Interviewer: The target is a prebacteriocin from Lactobacillaceae.

Target sequence: MINHGAVKQLLDQLSQAYGDPEVKQSAAAQKMIFASAQELEKSQDCDLVATKLCKEMVLSYWFHQNNFPKALIVLHHQIKSRAIKYDAMAITSMMLTSWF

Starting nanobody, numbered sequentially along the chain: QVQLVESGGGSVQPGESLRLSCQASGRIFFINSMAWYRQAPGKQRELVARIRDDGSTEYGDSAWGRFTISRDNTRNTVYLQMTSLNVEDTAVYYCNGEFIEVSNGGLAEDYWGRGTQVTVSS

Predicted starting complex, target first:
Amino acid sequence: MINHGAVKQLLDQLSQAYGDPEVKQSAAAQKMIFASAQELEKSQDCDLVATKLCKEMVLSYWFHQNNFPKALIVLHHQIKSRAIKYDAMAITSMMLTSWF
Amino acid sequence: QVQLVESGGGSVQPGESLRLSCQASGRIFFINSMAWYRQAPGKQRELVARIRDDGSTEYGDSAWGRFTISRDNTRNTVYLQMTSLNVEDTAVYYCNGEFIEVSNGGLAEDYWGRGTQVTVSS
């Protein structure tokens, strides 16, 4: 059964992050969040989208260490339970946890 | 499909108050701003009030000191509280939204309601 409540919840989380002042100053962050929203609308698959987005955020964090928007850290925390495959490979979430 | 639906218009006497509401519905990813415009017969459409995603507001000259815009983010609804109405406030009031839809490439676009008539007469 398609979980329409989960899709709406994830879209709301993405929209909230999109409005963050630090994210607004980062074209890369805005593009990452909006592309995830587009994929979610098309696929309706929250777990797939969360998995891909978590991987992208970790890669972005690795390359932008001191300028990473805090709202993306909040978003990562909000969605990481949906990214079970990502959590099982979770050395990278340990990096985010140790920095914050 | 994105829609803006105004309500709360009507006829009142000078000095009275009205509260307009506008609810946005549809697949809206992000709301940059919502606003009220008005157009009186024979005049150009003019800004009455705008509220942005960060809560900041802008008022047109016609609204100075008498009108207040507010937003209920949980319902994608914007309100216009109008007080001390006079005959010159008679106009069709339009809701405007600057929204991002998932399907339109990430650019914000303007959306308009059909308008609600406000008539101030004795």
């Amino acid at each position: 059964m398609i979980n329409h409540g989960a899709v709406k919840q994830l879209l709301d989380q993405l929209s909230q992050a999109y409005g963050d002042p630090e994210v607004k100053q980062s074209a890369a962050a805005q593009k990452m969040i909006f592309a995830s929203a587009q994929e979610l609308e098309k696929s309706q698959d929250c777990d797939l989208v969360a998995t891909k987005l978590c991987k992208e955020m970790v890669l972005s964090y690795w390359f932008h260490q001191n300028n990473f928007p805090k709202a993306l850290i909040v978003l990562h925390h909000q969605i990481k339970s949906r990214a079970i495959k990502y959590d099982a490979m979770a050395i990278t979430s340990m990096m985010l946890t140790s920095w914050f | 499909q994105v829609q803006l639906v105004e309500s709360g218009g009507g006829s009142v006497q000078p000095g009275e108050s009205l509260r307009l509401s506008c609810q946005a519905s549809g697949r809206i990813f992000f709301i940059n701003s919502m606003a009220w415009y008005r157009q009186a017969p024979g005049k150009q459409r003019e800004l009455v009030a705008r509220i942005r995603d960060d809560g900041s507001t802008e008022y047109g000259d016609s609204a100075w000191g008498r009108f207040t815009i507010s937003r209920d983010n949980t319902r994608n609804t914007v309100y216009l509280q109008m007080t001390s109405l006079n005959v010159e406030d008679t106009a069709v009031y339009y809701c405007n939204g600057e929204f991002i839809e998932v399907s339109n490439g990430g650019l914000a676009e303007d959306y308009w309601g059909r308008g609600t008539q406000v008539t101030v007469s004795s």

Designer: All structures and binding changes here are computed predictions, not measurements.

Interviewer: What happens with F30H, in the binder's CDR1?

Designer: It is predicted to be harmful. F30 rests against the target's Y18 and G19. With the more polar histidine, the binder cannot be placed reliably, so its new contacts are unknown. The starting design stays.

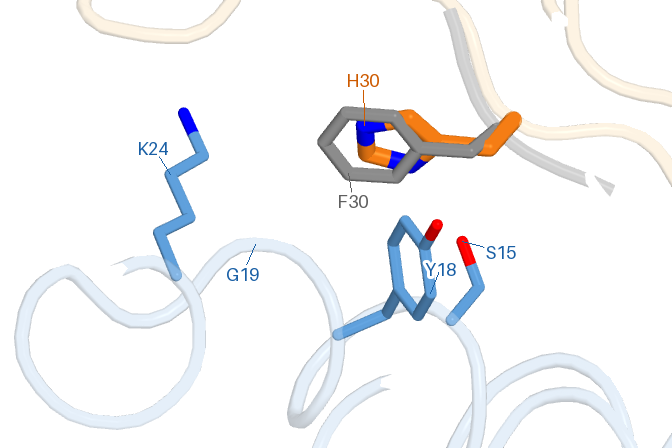
F30H overlaid on the earlier pose near target S15, Y18, G19 and K24, with the old side chain gray, the new one orange and target residues blue. Here and below, any dashes link polar atoms that lie close in one sampled model; the description keeps to bonds found in a majority of the models.

Interviewer: And I100V with V102I, in CDR3?

Designer: The pair is expected to help, and becomes the best design so far. The smaller V100 keeps target F34 but loses Y18 in this pose. I102 still lies against target A37 and E41 and retains a backbone hydrogen bond to Q38, though it packs less against that residue. These contacts don't explain the gain.

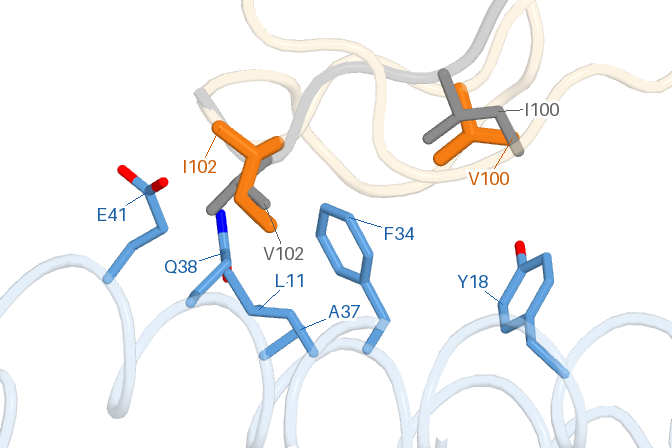
V102I and I100V with target Y18, F34, A37, Q38 and E41.

Interviewer: What if I102V reverses just one of those?

Designer: That is expected to hurt, so I102 stays. Valine touches target A37, Q38 and E41, but the backbone hydrogen bond to Q38 disappears. Valine makes that bond in the starting design, so isoleucine's extra carbon may matter particularly when the binder has the shorter V100.

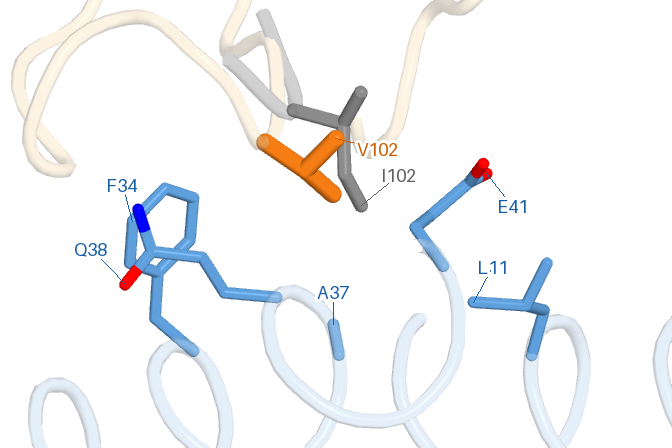
I102V beside target A37, Q38 and E41.

Interviewer: How about N104Q, further along CDR3?

Designer: It is predicted to be harmless, with no real gain, and is not kept. Both amide residues make a backbone hydrogen bond to target Q38, which probably depends little on side-chain length.

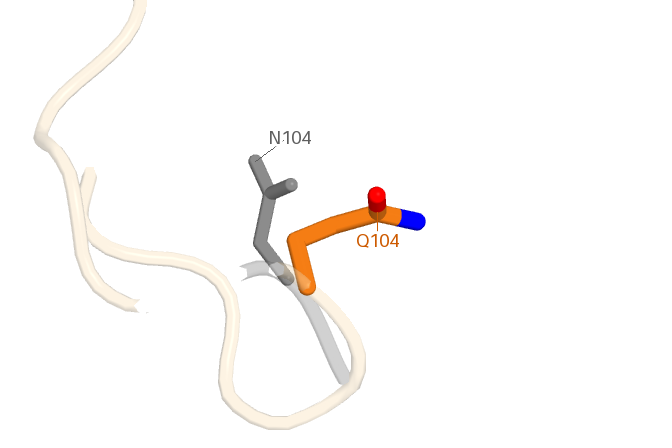
N104Q, with no target residue near enough to be drawn.

Interviewer: What does G106W do in the same loop?

Designer: It is predicted to stabilize the complex, and is carried forward. Glycine offers only a backbone hydrogen bond to target Y18. Tryptophan preserves that bond and spreads across target A27, Q30, K31 and F34. Its broad ring plausibly buries helix surface that glycine leaves open, including the carbon portions of the glutamine and lysine side chains.

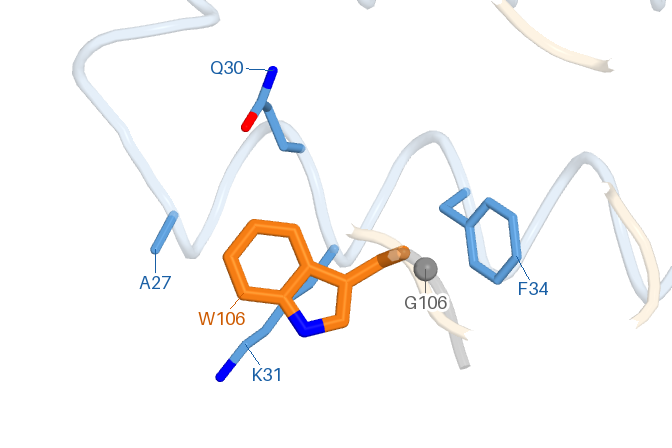
G106W with target A27, Q30, K31 and F34.

Interviewer: Suppose F29L in CDR1 is combined with W106G.

Designer: This variant is predicted to be very harmful and is dropped. L29 retains phenylalanine's contacts with target L14, S15, Y18, F34 and A37, but G106 only grazes Y18 and F34. Binder N104 also loses its bond to target Q38, while I102 gains contact with target L11. Removing the tryptophan likely costs something, but leucine's share cannot be separated.

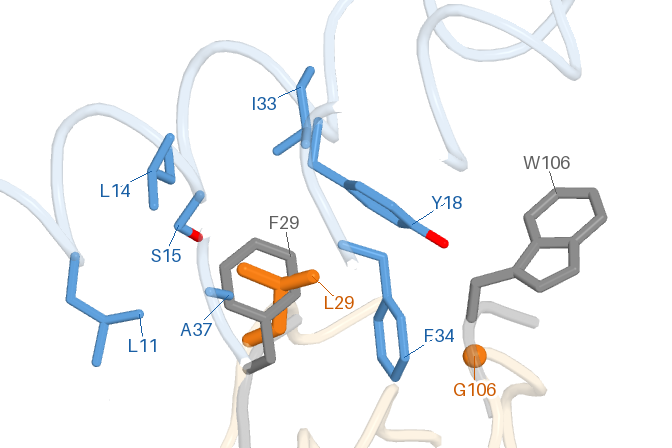
F29L and W106G with target L14, S15, Y18, F34 and A37.

Interviewer: What about E101N and G105D, both in CDR3?

Designer: They are predicted to be about neutral, and neither is kept. Both positions only brush target F34 before and after, which may be why moving a negative charge between them matters little. Binder N104 loses its backbone bond to target Q38 without an evident net penalty.

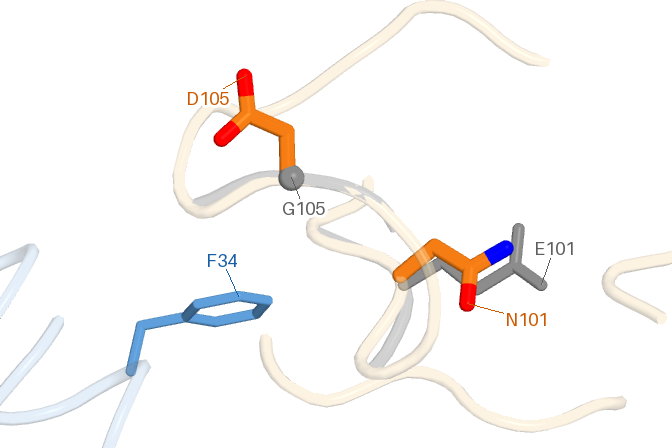
E101N and G105D near target F34.

Interviewer: And N32I in CDR1, with E101K, I102Y and G105N in CDR3?

Designer: Together they are expected to hurt badly, so the design stays unchanged. I32 gives up a faint contact with target K24, and binder F30 loses its packing there too. K101 and N105 remain marginal to target F34. Y102 reaches target L11 and keeps A37, E41 and the bond to Q38, but no longer packs against Q38. Tyrosine may be too bulky here, though any of the four could contribute.

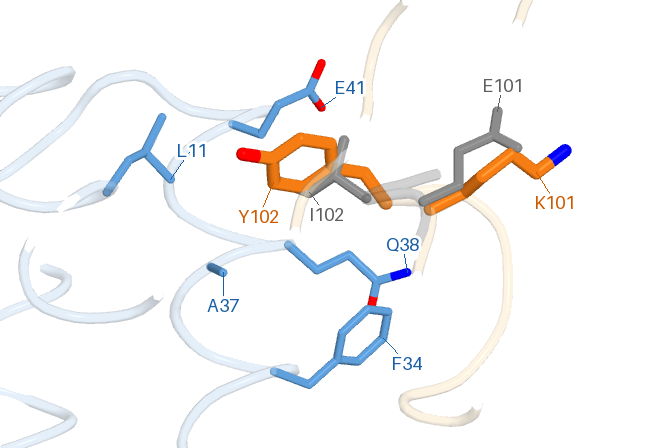
I102Y and E101K with target L11, F34, A37, Q38 and E41.

Interviewer: How do the CDR3 substitutions S103T and W106L fare?

Designer: They are predicted to destabilize the complex greatly and are discarded. L106 keeps the backbone bond to target Y18 and contact with F34, but misses A27, Q30 and K31. T103 loses a slight touch on target Q38, while binder F30 and V100 lose their packing against target K24 and Y18, respectively. Although threonine may contribute, this suggests that position 106 needs breadth as well as hydrophobicity.

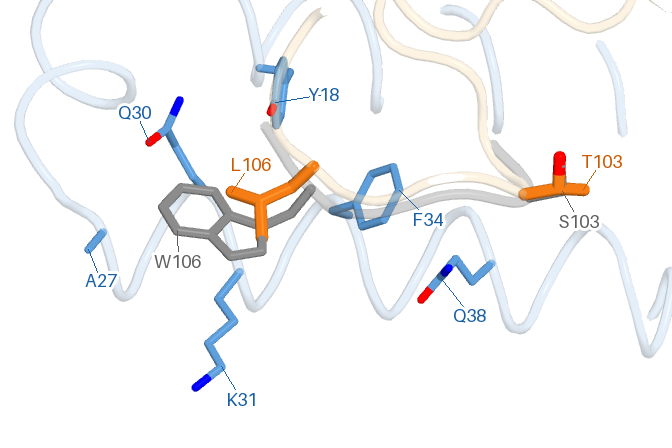
W106L and S103T with target Y18, A27, Q30, K31, F34 and Q38.

Interviewer: What about F29D alone?

Designer: It is predicted to be severely harmful, so F29 stays. The ring sits among target L14, S15, Y18, F34 and A37, whereas the aspartate variant has no dependable pose. A short, charged side chain would probably be costly to bury in this largely hydrophobic patch.

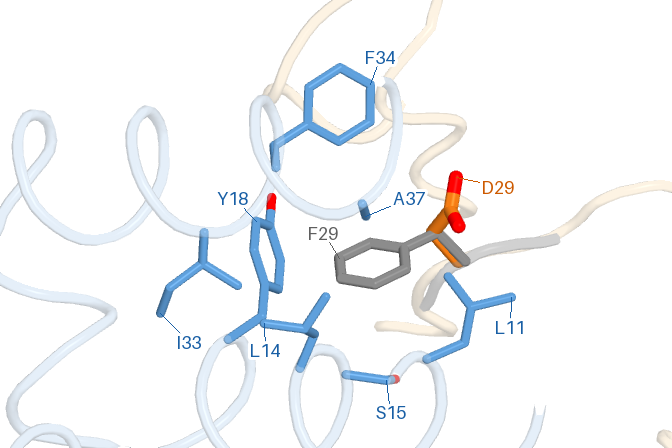
F29D overlaid on the earlier pose, among target L14, S15, Y18, F34 and A37.

Interviewer: And F30I together with I102N?

Designer: These are expected to hurt a great deal and are not adopted. In the best design so far, F30 covers target Y18, G19 and K24, and I102 covers A37, Q38 and E41. The variant's placement is too uncertain to read contacts from. Losing a ring in one loop and adding polarity in another may weaken both patches.

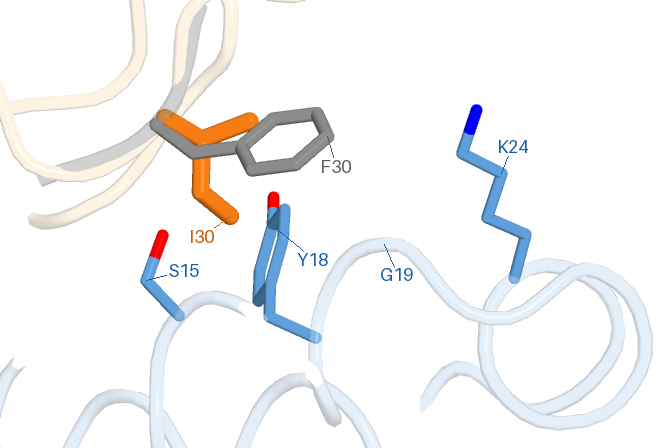
F30I overlaid on the earlier pose, near target S15, Y18, G19 and K24.

Interviewer: What comes of F30N with L107N, in CDR3?

Designer: The pair is predicted to be strongly destabilizing and is set aside. N30 hydrogen-bonds to target S15, including its backbone, and still meets Y18, but leaves G19 and K24. Position 107 only skims target Y18 either way, and binder N104 loses its bond to Q38. New hydrogen bonds don't guarantee a net gain, and either substitution could be responsible.

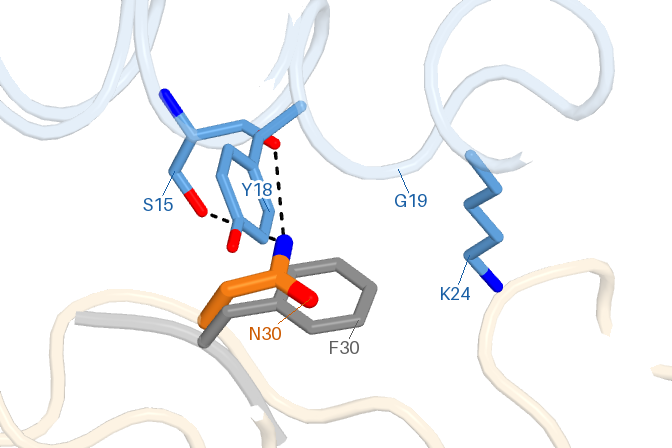
F30N beside target S15, Y18, G19 and K24.

Interviewer: What about F30H combined with D54S in CDR2, plus N104R and G105D?

Designer: This set is predicted to be helpful, and all four enter the best design so far. H30 trades target G19 and K24 for hydrogen bonds to S15 and its backbone, while staying against Y18. Position 54 has no lasting target contact before or after. R104 loses the backbone bond to target Q38 and only grazes it and F34, and D105 stays peripheral.

Histidine offers both a flat ring and hydrogen bonding, which may suit this spot. Yet alone it is predicted to hurt the starting design, and asparagine makes the same contacts in a much poorer variant. Any benefit therefore seems to depend on the surrounding sequence, and no single substitution earns the credit.

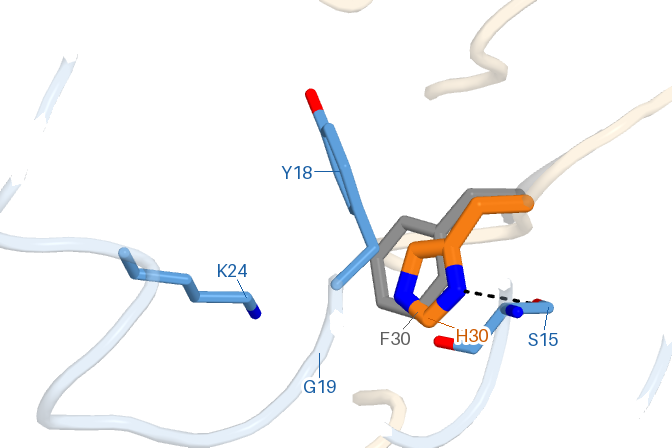
F30H beside target S15, Y18, G19 and K24.

Interviewer: What does D105Y do from there?

Designer: It is expected to make little difference, so D105 remains. Like aspartate, tyrosine hardly reaches target F34, so the larger ring seems to find little surface to cover.

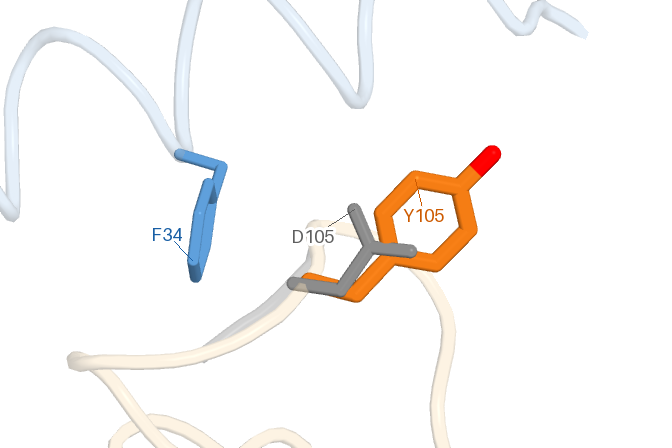
D105Y near target F34.

Interviewer: And F99I with E101N, in CDR3?

Designer: They are predicted to be highly harmful and are left out. F99 has no persistent target contact and E101 only brushes target F34, yet the variant has no reliable pose. The contacts don't explain this. Since E101N is tolerated in an earlier pair, one possibility is that F99 supports the loop's shape.

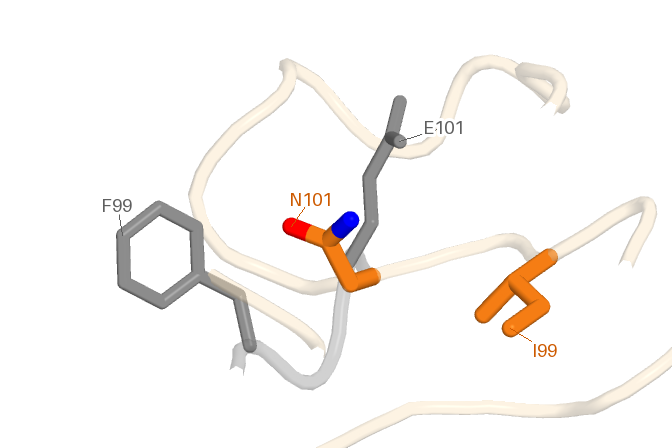
E101N and F99I, with no target residue near enough to be drawn.

Interviewer: How does R27L, in CDR1, turn out?

Designer: It is predicted to be harmless but no improvement, so R27 stays. Arginine forms a salt bridge with target E41, which leucine scarcely touches. The bridge apparently adds little, perhaps because water competes for both charges.

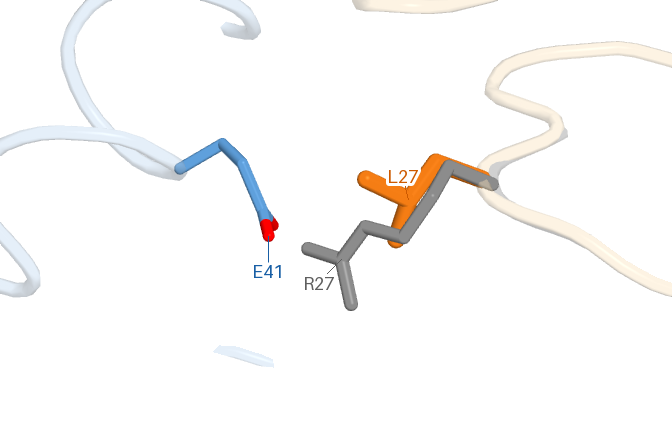
R27L near target E41.

Interviewer: What about N32E, E101Y, I102A and R104A together?

Designer: The combination is expected to hurt substantially and is not kept. E32 gains a salt bridge with target K24, while Y101 and A104 remain at the fringe. A102 keeps target E41 and the backbone bond to Q38, but loses packing against A37 and Q38. Binder F29 also loses contact with target I33. Lost packing may outweigh the new charge pair, though the four effects cannot be separated.

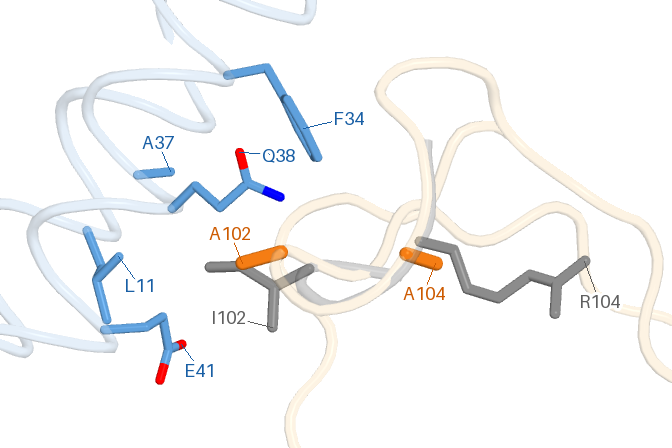
I102A and R104A with target F34, A37, Q38 and E41.

Interviewer: Which design is best overall?

Designer: The one carrying F30H, D54S, I100V, V102I, N104R, G105D and G106W. It is predicted to bind far better than the start, with moderate confidence in the modelled interface.

Final sequence: QVQLVESGGGSVQPGESLRLSCQASGRIFHINSMAWYRQAPGKQRELVARIRDSGSTEYGDSAWGRFTISRDNTRNTVYLQMTSLNVEDTAVYYCNGEFVEISRDWLAEDYWGRGTQVTVSS

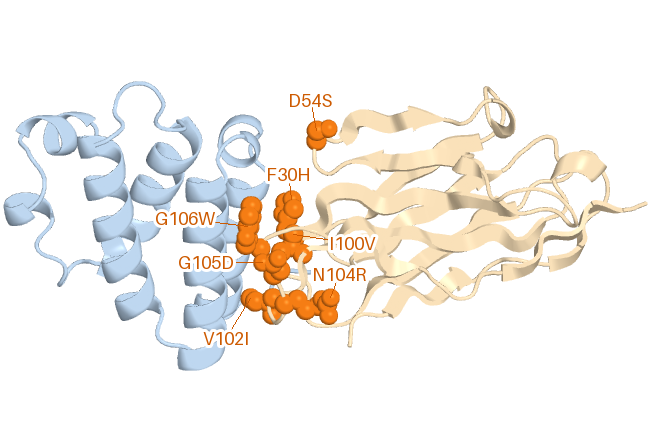
The whole final complex, with the target pale blue, the binder pale orange and side chains that differ from the start as orange spheres.

Interviewer: So what does this target want from a binder?

Designer: The predictions favor broad, mostly hydrophobic coverage of the helices around target Y18 and F34. On the binder, that means phenylalanine at 29 against the patch that includes L14 and A37, tryptophan at 106 reaching A27, Q30 and K31, and valine at 100 paired with isoleucine at 102. Backbone hydrogen bonds tie 102 to target Q38 and 106 to target Y18. Position 30 does best with a ring against Y18, either phenylalanine or, in the final sequence, histidine bonded to S15.

Binder D53 pairs with target K24 but is never varied, while R27's salt bridge appears dispensable, and positions 104 and 105 tolerate several side chains. The predictions argue against aspartate at 29 and against shrinking 102 or 106. Less directly, they discourage tyrosine or asparagine at 102, replacing F99, and giving up packing for new polar contacts.